The starting design was an 89-residue, three-helix minibinder modelled against the histone acetyltransferase HPA2 from Vibrio ishigakensis. Its first and third helices made most of the contacts, lying across a target helix and the neighbouring strands and loops. Every structure and effect described here was computed, with no input from binding measurements.

Target sequence: MSIISKVRIATLSDAETLLPLWLDLYRFHIAELGGKLNRAEIETQLNNYLSHPECLHLLAERNGEVVGFVAGELSRFSSPLKPSSYIGSIDHWYVSKDARELGVGRALLQKIELAFGGLGAQKVQVEVWDFNKKALKYYQKQGYRAHIQVLEKTL

Starting binder: NNLTPEEREREAKNEKIYKEQQKAMDKNRQEAKKAKKAGDKEKILQLLKEAYAKLKELYKKVDNDDDLEDSISLNKQQLERQYEVVEAQ

Computed backbone of the complex, before any changes:
């Protein structure tokens, strides 16, 4: 449905509206990874994404209500293995429970991918926690492929 | 990995297109950085207009979105933030 959601750039004036969704995203991760919710640090991250010029924070609205967001940054990736290039990094992607299965997540992803491309990124990457198999499968359906793995061992 | 032949061909085409976009945008940003350091606001505005044109060219080549103008408008807004043209507060 063409009026289900509209994707736009979020600004600092949207911070108060976005914060509950940012907290819900972190609660989702804390439920699996442990830890405690640090509201002050989350607010700082949100404000950084909304204000820093290399960052891109989009939100989706449905019936005048913010129902999802995606946040990331354009950065220069370099290593001894490759010439440096710009990449888009998706750092956070969230859709509220009541708005899922309505194409909101796809719309957010598509818009940030197009925006990164327009800004000169040749690739877009995302880091997905291993426990989040649903998100991993979704990104794979969208054409994302494993690039780097981070392994850990408890001593 | 498990790309169909059609998907592989599309990626190869897009790779070339996005490589050209990166080249143009990187050059444009380097010039904008110099112009900003020199206080040359007229040059910054010229470079921004050139970036808009490159953005429009890209989206016509790769965009299958029915809302092309909305995608263009969104990315223009981000370019303006990056070049600090509308950050007068």

The binder's first helix ran past the target's Gly117 to Gly120 and Tyr86, while its third covered the target's Ile9, Leu56 and Leu119. Each candidate was built from, and compared with, the baseline, meaning the best design up to that point.

## Candidate 1

Replacing Lys19 with Arg, Gln22 with Ala and Asp65 with Asn left predicted binding about the same, so the baseline stayed. In the first helix, Arg19 still touched the target's Gln122, but Ala22 could not make the old hydrogen bonds to target Tyr86 and Gln122. In a loop, neutral Asn65 gave up a salt bridge to target Lys111. These polar links appeared dispensable.

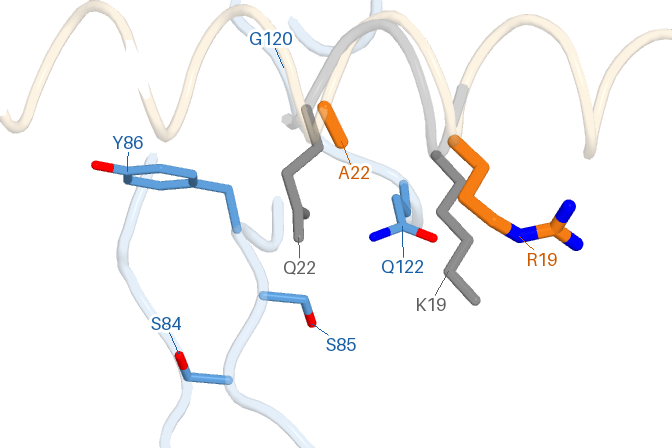
Gln22 to Ala and Lys19 to Arg near target Tyr86, Gly120 and Gln122, with old side chains gray, new ones orange and target residues blue. These views use one predicted model apiece and draw its polar contacts as dashes; some don't hold up in repeat predictions, and the text doesn't count them.

## Candidate 2

With Glu11 to Asp, Arg29 to Met and Asp65 to His, the design was expected to be a much weaker binder. It had no reliable placement on the target. In the first helix, Glu11 had paired with target Arg145, and Arg29 had hydrogen-bonded to the backbone of target Leu119. Methionine's side chain cannot donate that bond, one possible cause.

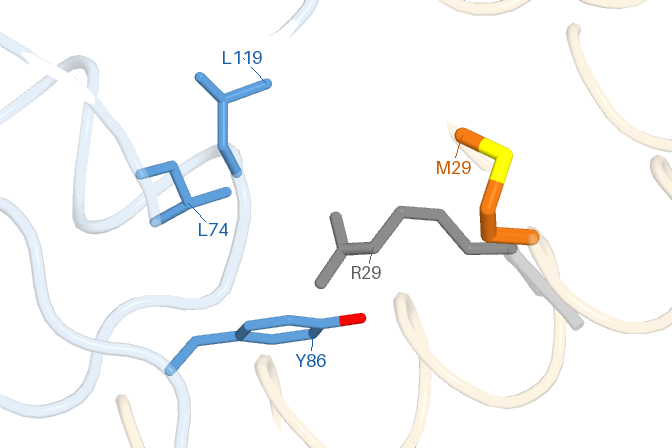
Arg29 to Met beside target Leu74, Tyr86 and Leu119.

## Candidate 3

Tyr59 to Phe and Arg81 to Pro gave a far weaker predicted binder, with no dependable pose. Phenylalanine lacks the hydroxyl that second-helix Tyr59 had offered the backbone of target Leu114. Proline cannot reproduce Arg81's hydrogen bonds to the target backbone around Leu50, and may also have distorted the third helix.

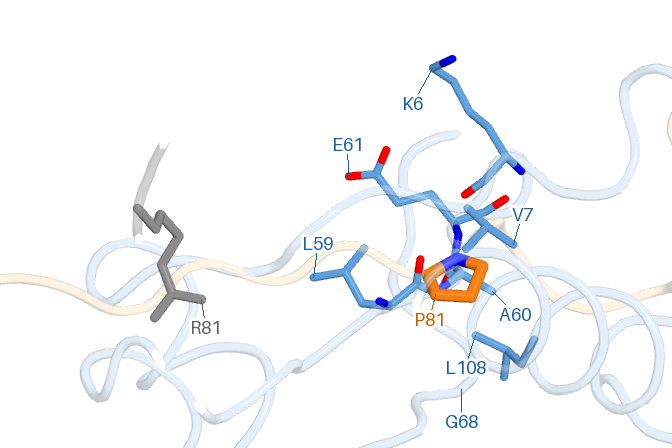
Arg81 to Pro overlaid on the baseline pose, with target Lys6, Val7 and Leu59 among the residues drawn.

## Candidate 4

Tyr59 to Trp, Asp63 to Glu and Leu79 to Glu were also expected to weaken binding greatly. No trustworthy complex emerged. Loop residue Asp63 had no regular target partner, but third-helix Leu79 had rested against target Leu119, an unwelcoming neighbour for a charge. Tryptophan's bulk near target Leu114 may have contributed.

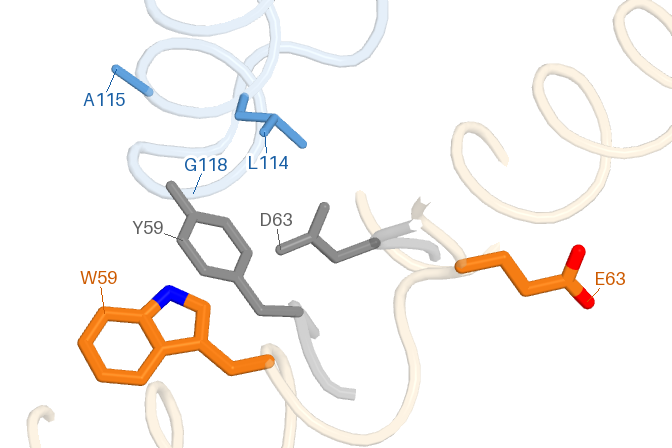
Tyr59 to Trp and Asp63 to Glu overlaid on the baseline pose, with target Leu114, Ala115 and Gly118.

## Candidate 5

After Gln21 to Leu, Lys23 to Gln and Gln82 to Trp, a much weaker binder was predicted, and its position was uncertain. Lys23 had made no lasting contact, whereas Gln21 and Gln82 had hydrogen-bonded to the backbones of target Gly118 and Pro53, respectively. A large ring at the third helix's position 82 may have fitted poorly against that target loop.

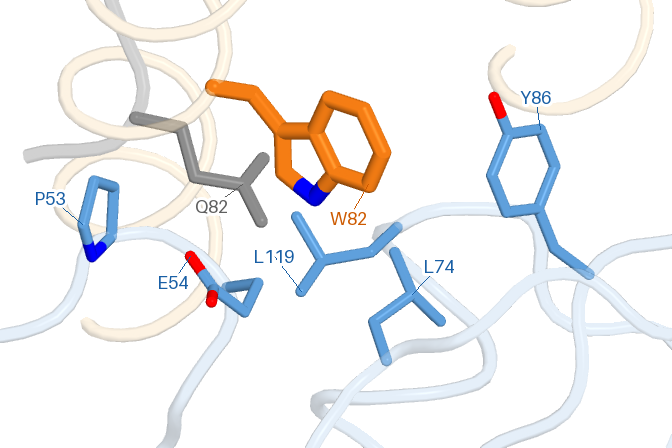
Gln82 to Trp near target Pro53, Glu54 and Tyr86.

## Candidate 6

Asn75 to Ala and Arg81 to Lys produced what was expected to be a much stronger binder, which became the baseline. Both sit in the third helix, and the pose shifted. Ala75 traded a hydrogen bond to the backbone of target Ala115 for nonpolar contact with target Leu119. Lys81 kept backbone bonds to target Leu50 and Cys55 while settling against target Ile9, Thr11 and Leu50. Slimmer side chains may have let the helix seat better, though neither replacement was tested alone.

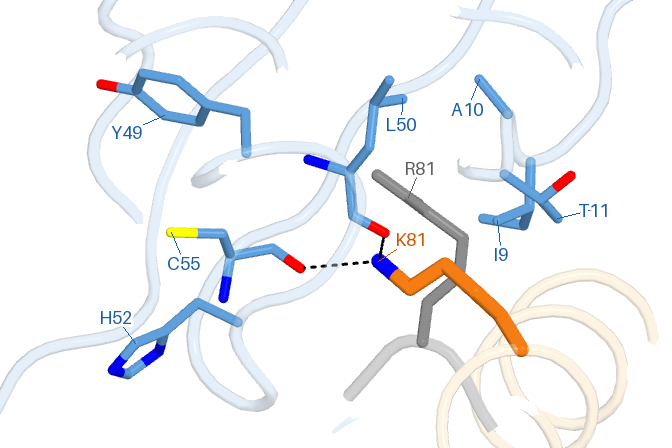
Arg81 to Lys near target Ile9, Thr11, Leu50 and Cys55, with the old binder overlaid on the new pose.

## Candidate 7

Combining Asp26 to Phe, Leu74 to Arg and Gln78 to Met made for a far weaker predicted binder, with no credible docking. Asp26 had only grazed target Tyr86, and Gln78 had lain against target Leu56 and Leu119. The binder's Leu74 had nestled among target Ile9, Lys111 and Ala115, where arginine would bring a positive charge to a largely greasy site beside a lysine.

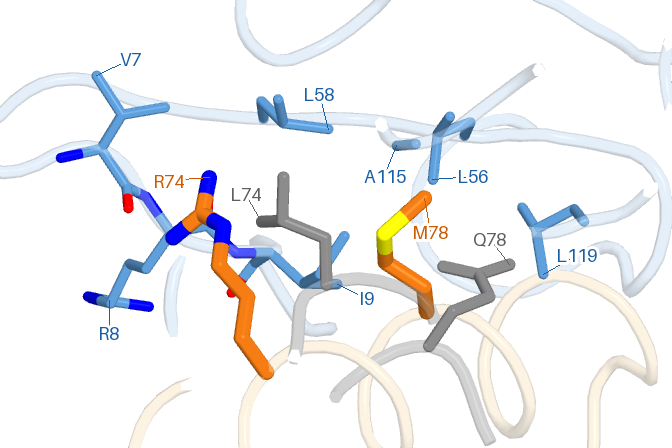
Leu74 to Arg and Gln78 to Met overlaid on the baseline pose, with target Ile9, Leu56, Ala115 and Leu119.

## Candidate 8

Tyr18, Gln21 and Asp26 each became Leu, with little change in expected binding, and the baseline stood. Along the first helix, Leu18 lost touch with target Gly117, Leu21 kept contact with target Gly118 without the hydrogen bond, and Leu26 leaned on target Tyr86. Gains and losses may have cancelled.

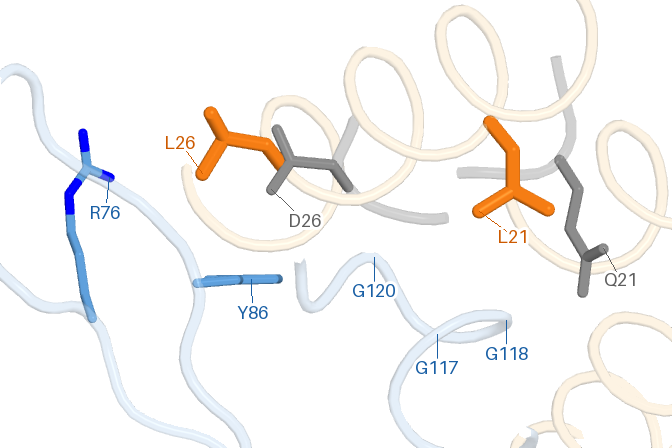
Gln21 to Leu and Asp26 to Leu near target Tyr86, Gly117 and Gly118.

## Candidate 9

A much weaker binder was predicted from Asp26 to Glu, Ala38 to Lys and Ser73 to Glu. The pose moved, and Glu26 lay against target Tyr86. Positions 38 and 73, in the first and third helices, had no consistent partners before or after. The contacts do not explain this loss.

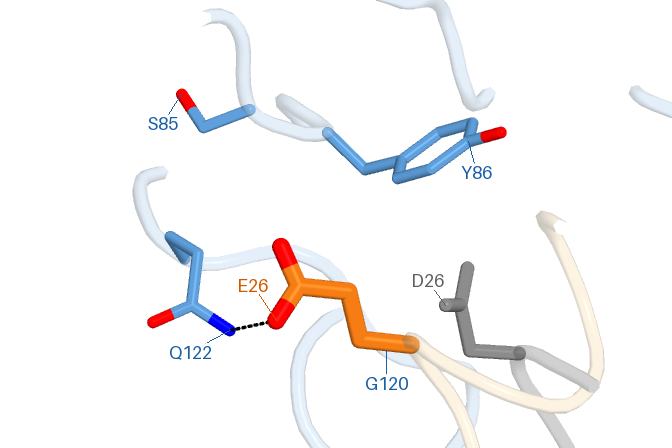
Asp26 to Glu near target Ser85, Tyr86 and Gln122.

## Candidate 10

Asp26 to Asn with Lys81 to Gln sharply lowered predicted binding. Position 26 still just brushed target Tyr86. In a shifted pose, Gln81 only skimmed target His52 and Pro53, losing lysine's backbone bonds and nonpolar contacts. Glutamine probably lacked the reach and charged tip that suited this site.

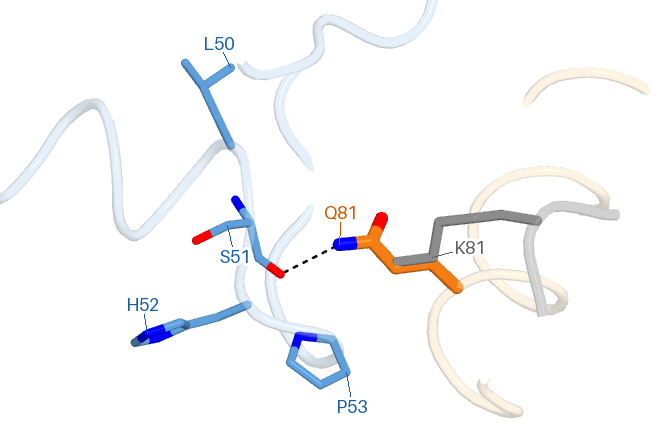
Lys81 to Gln near target Leu50, His52 and Pro53, with the old binder overlaid on the new pose.

## Candidate 11

The design carrying Gln30 to Arg, Gln77 to Glu and Gln78 to Asn was expected to bind far more weakly and could not be placed with confidence. First-helix Gln30 had been close to target Arg76, which might repel another arginine. Third-helix Gln77 had hydrogen-bonded to the backbone of target Ile9, and short, polar Asn78 seems ill suited to covering target Leu56 and Leu119.

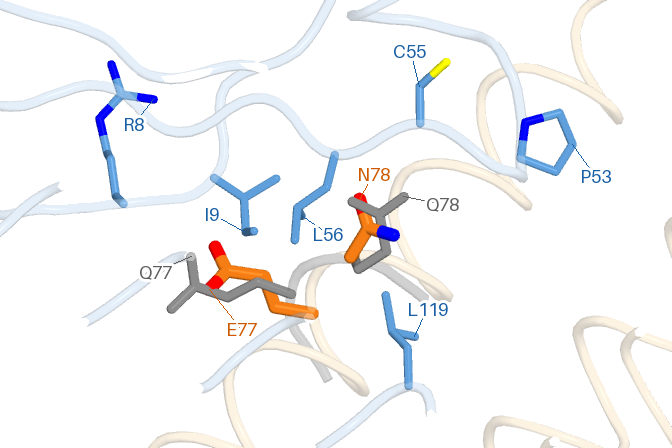
Gln78 to Asn and Gln77 to Glu near target Ile9, Leu56 and Leu119.

## Candidate 12

Tyr18 to Phe, Met25 to Leu and Gln78 to Leu yielded a stronger predicted binder and a new baseline. Phe18 spread over target Gly117 and Gly118, while Leu25 preserved the contact with target Leu119. Leu78 gave up a bond to the backbone of target Cys55 but added target Ile9 to its partners Leu56 and Leu119. Matching that greasy patch plausibly helped, although the credit belongs to the whole set.

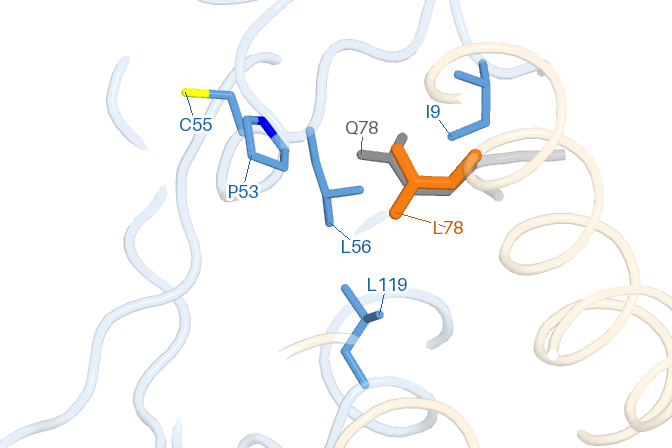
Gln78 to Leu among target Ile9, Leu56 and Leu119.

## Candidate 13

Arg29 to Tyr and Leu74 to Val were expected to make a much weaker binder. The pose became unreliable. Arg29 had stretched along the target's Leu74 and Tyr86 to the backbone of its Leu119, a path a rigid ring might not follow. Shorter Val74 may have left a gap beside target Ile9 and Ala115.

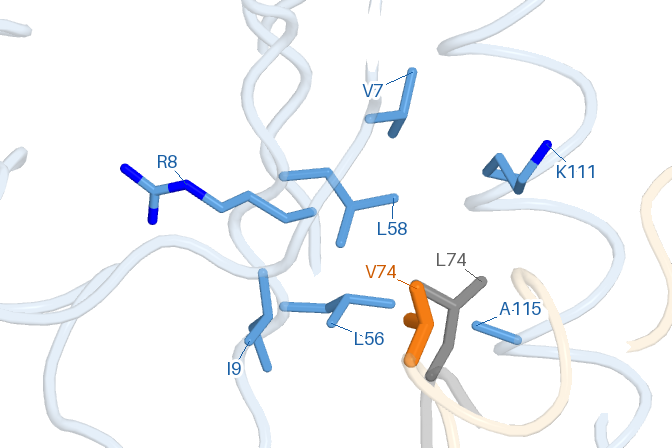
Leu74 to Val near target Ile9, Lys111 and Ala115.

## Candidate 14

Predicted binding fell steeply with Gln21 to Leu and Lys81 back to Arg. Leu21 still touched target Gly118. Arg81 bonded to the backbones of target Leu50 and Cys55 but lost lysine's snug fit against target Thr11 and Leu50. Since Leu21 had been tolerated in candidate 8, arginine was the likelier cause.

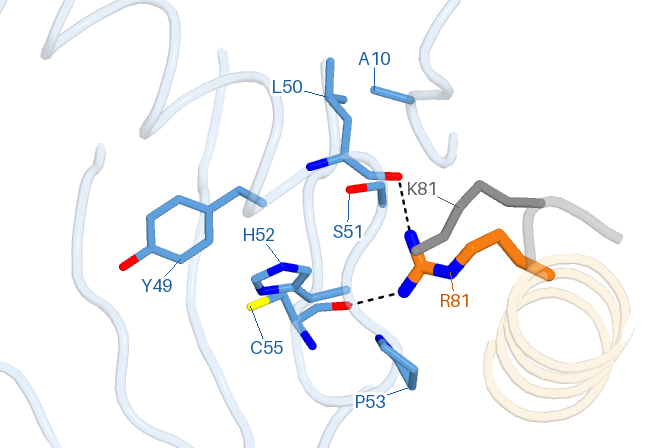
Lys81 to Arg near target Leu50, His52 and Cys55.

## Candidate 15

Leu25 to Thr, Asp70 to Pro and Lys81 to Asn led to a far weaker expected binder. The pose shifted and Thr25 lost target Leu119. Pro70, in the third helix, forfeited a salt bridge to target Lys111, while Asn81 hardly reached target Thr11 and Leu50. Any of these losses could have mattered.

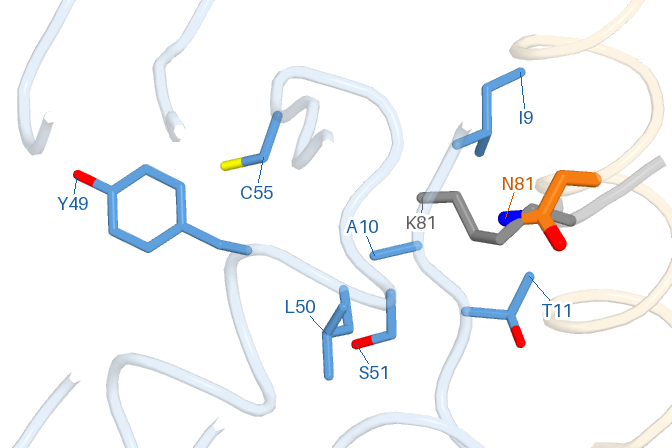
Lys81 to Asn near target Ala10, Thr11 and Leu50.

## Candidate 16

With Gln21 to Asn, Leu25 to Phe and Asp67 to Met, the prediction was for a much weaker binder, lacking a convincing pose. The original residues had touched target Gly118, Leu119 and Leu114, respectively. Phenylalanine may have been too bulky at position 25, but the old contacts cannot single out a cause.

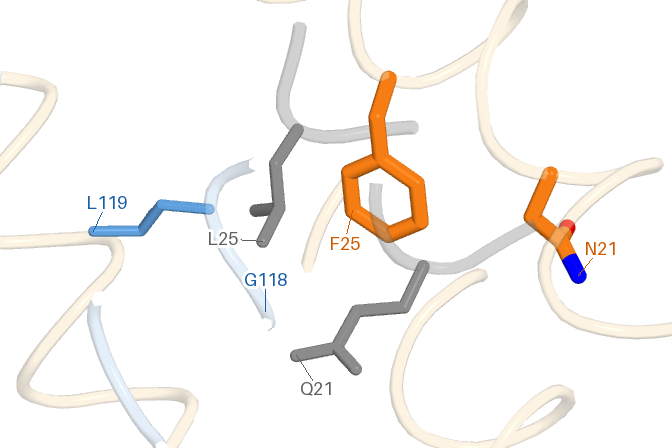
Leu25 to Phe and Gln21 to Asn overlaid on the baseline pose, with target Gly118 and Leu119.

## What the target wants

The best design was candidate 12, carrying Tyr18 to Phe, Met25 to Leu, Asn75 to Ala, Gln78 to Leu and Arg81 to Lys. It was expected to be a much stronger binder than the start, with a confidently modelled interface.

Final binder: NNLTPEEREREAKNEKIFKEQQKALDKNRQEAKKAKKAGDKEKILQLLKEAYAKLKELYKKVDNDDDLEDSISLAKQLLEKQYEVVEAQ

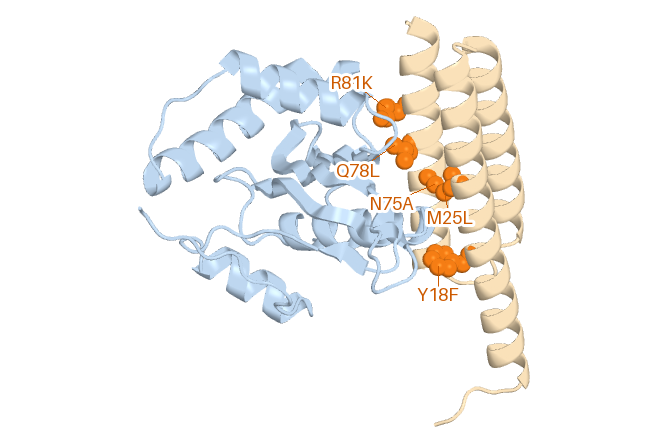
The final complex, with the target pale blue, the binder pale orange and side chains that differ from the start as orange spheres.

The predictions favor leucines at binder positions 25, 74 and 78, covering the target's nonpolar surface around Ile9, Leu56, Ala115 and Leu119. Alongside them, they favor a small Ala75 and a flat Phe18 over the target's Gly117 and Gly118.

Around that core, the preferred polar residues were Arg29 reaching the backbone of target Leu119, Asp70 pairing with target Lys111, and Lys81 combining nonpolar contact with a backbone bond at target Leu50. Position 81 gave the most consistent signal, as every candidate that gave up its lysine fared far worse.

Because replacements came in groups, individual preferences remain inferences. With that caveat, the predictions favor avoiding charges in the greasy patch, shorter or much bulkier substitutes for the core leucines, and proline in the third helix.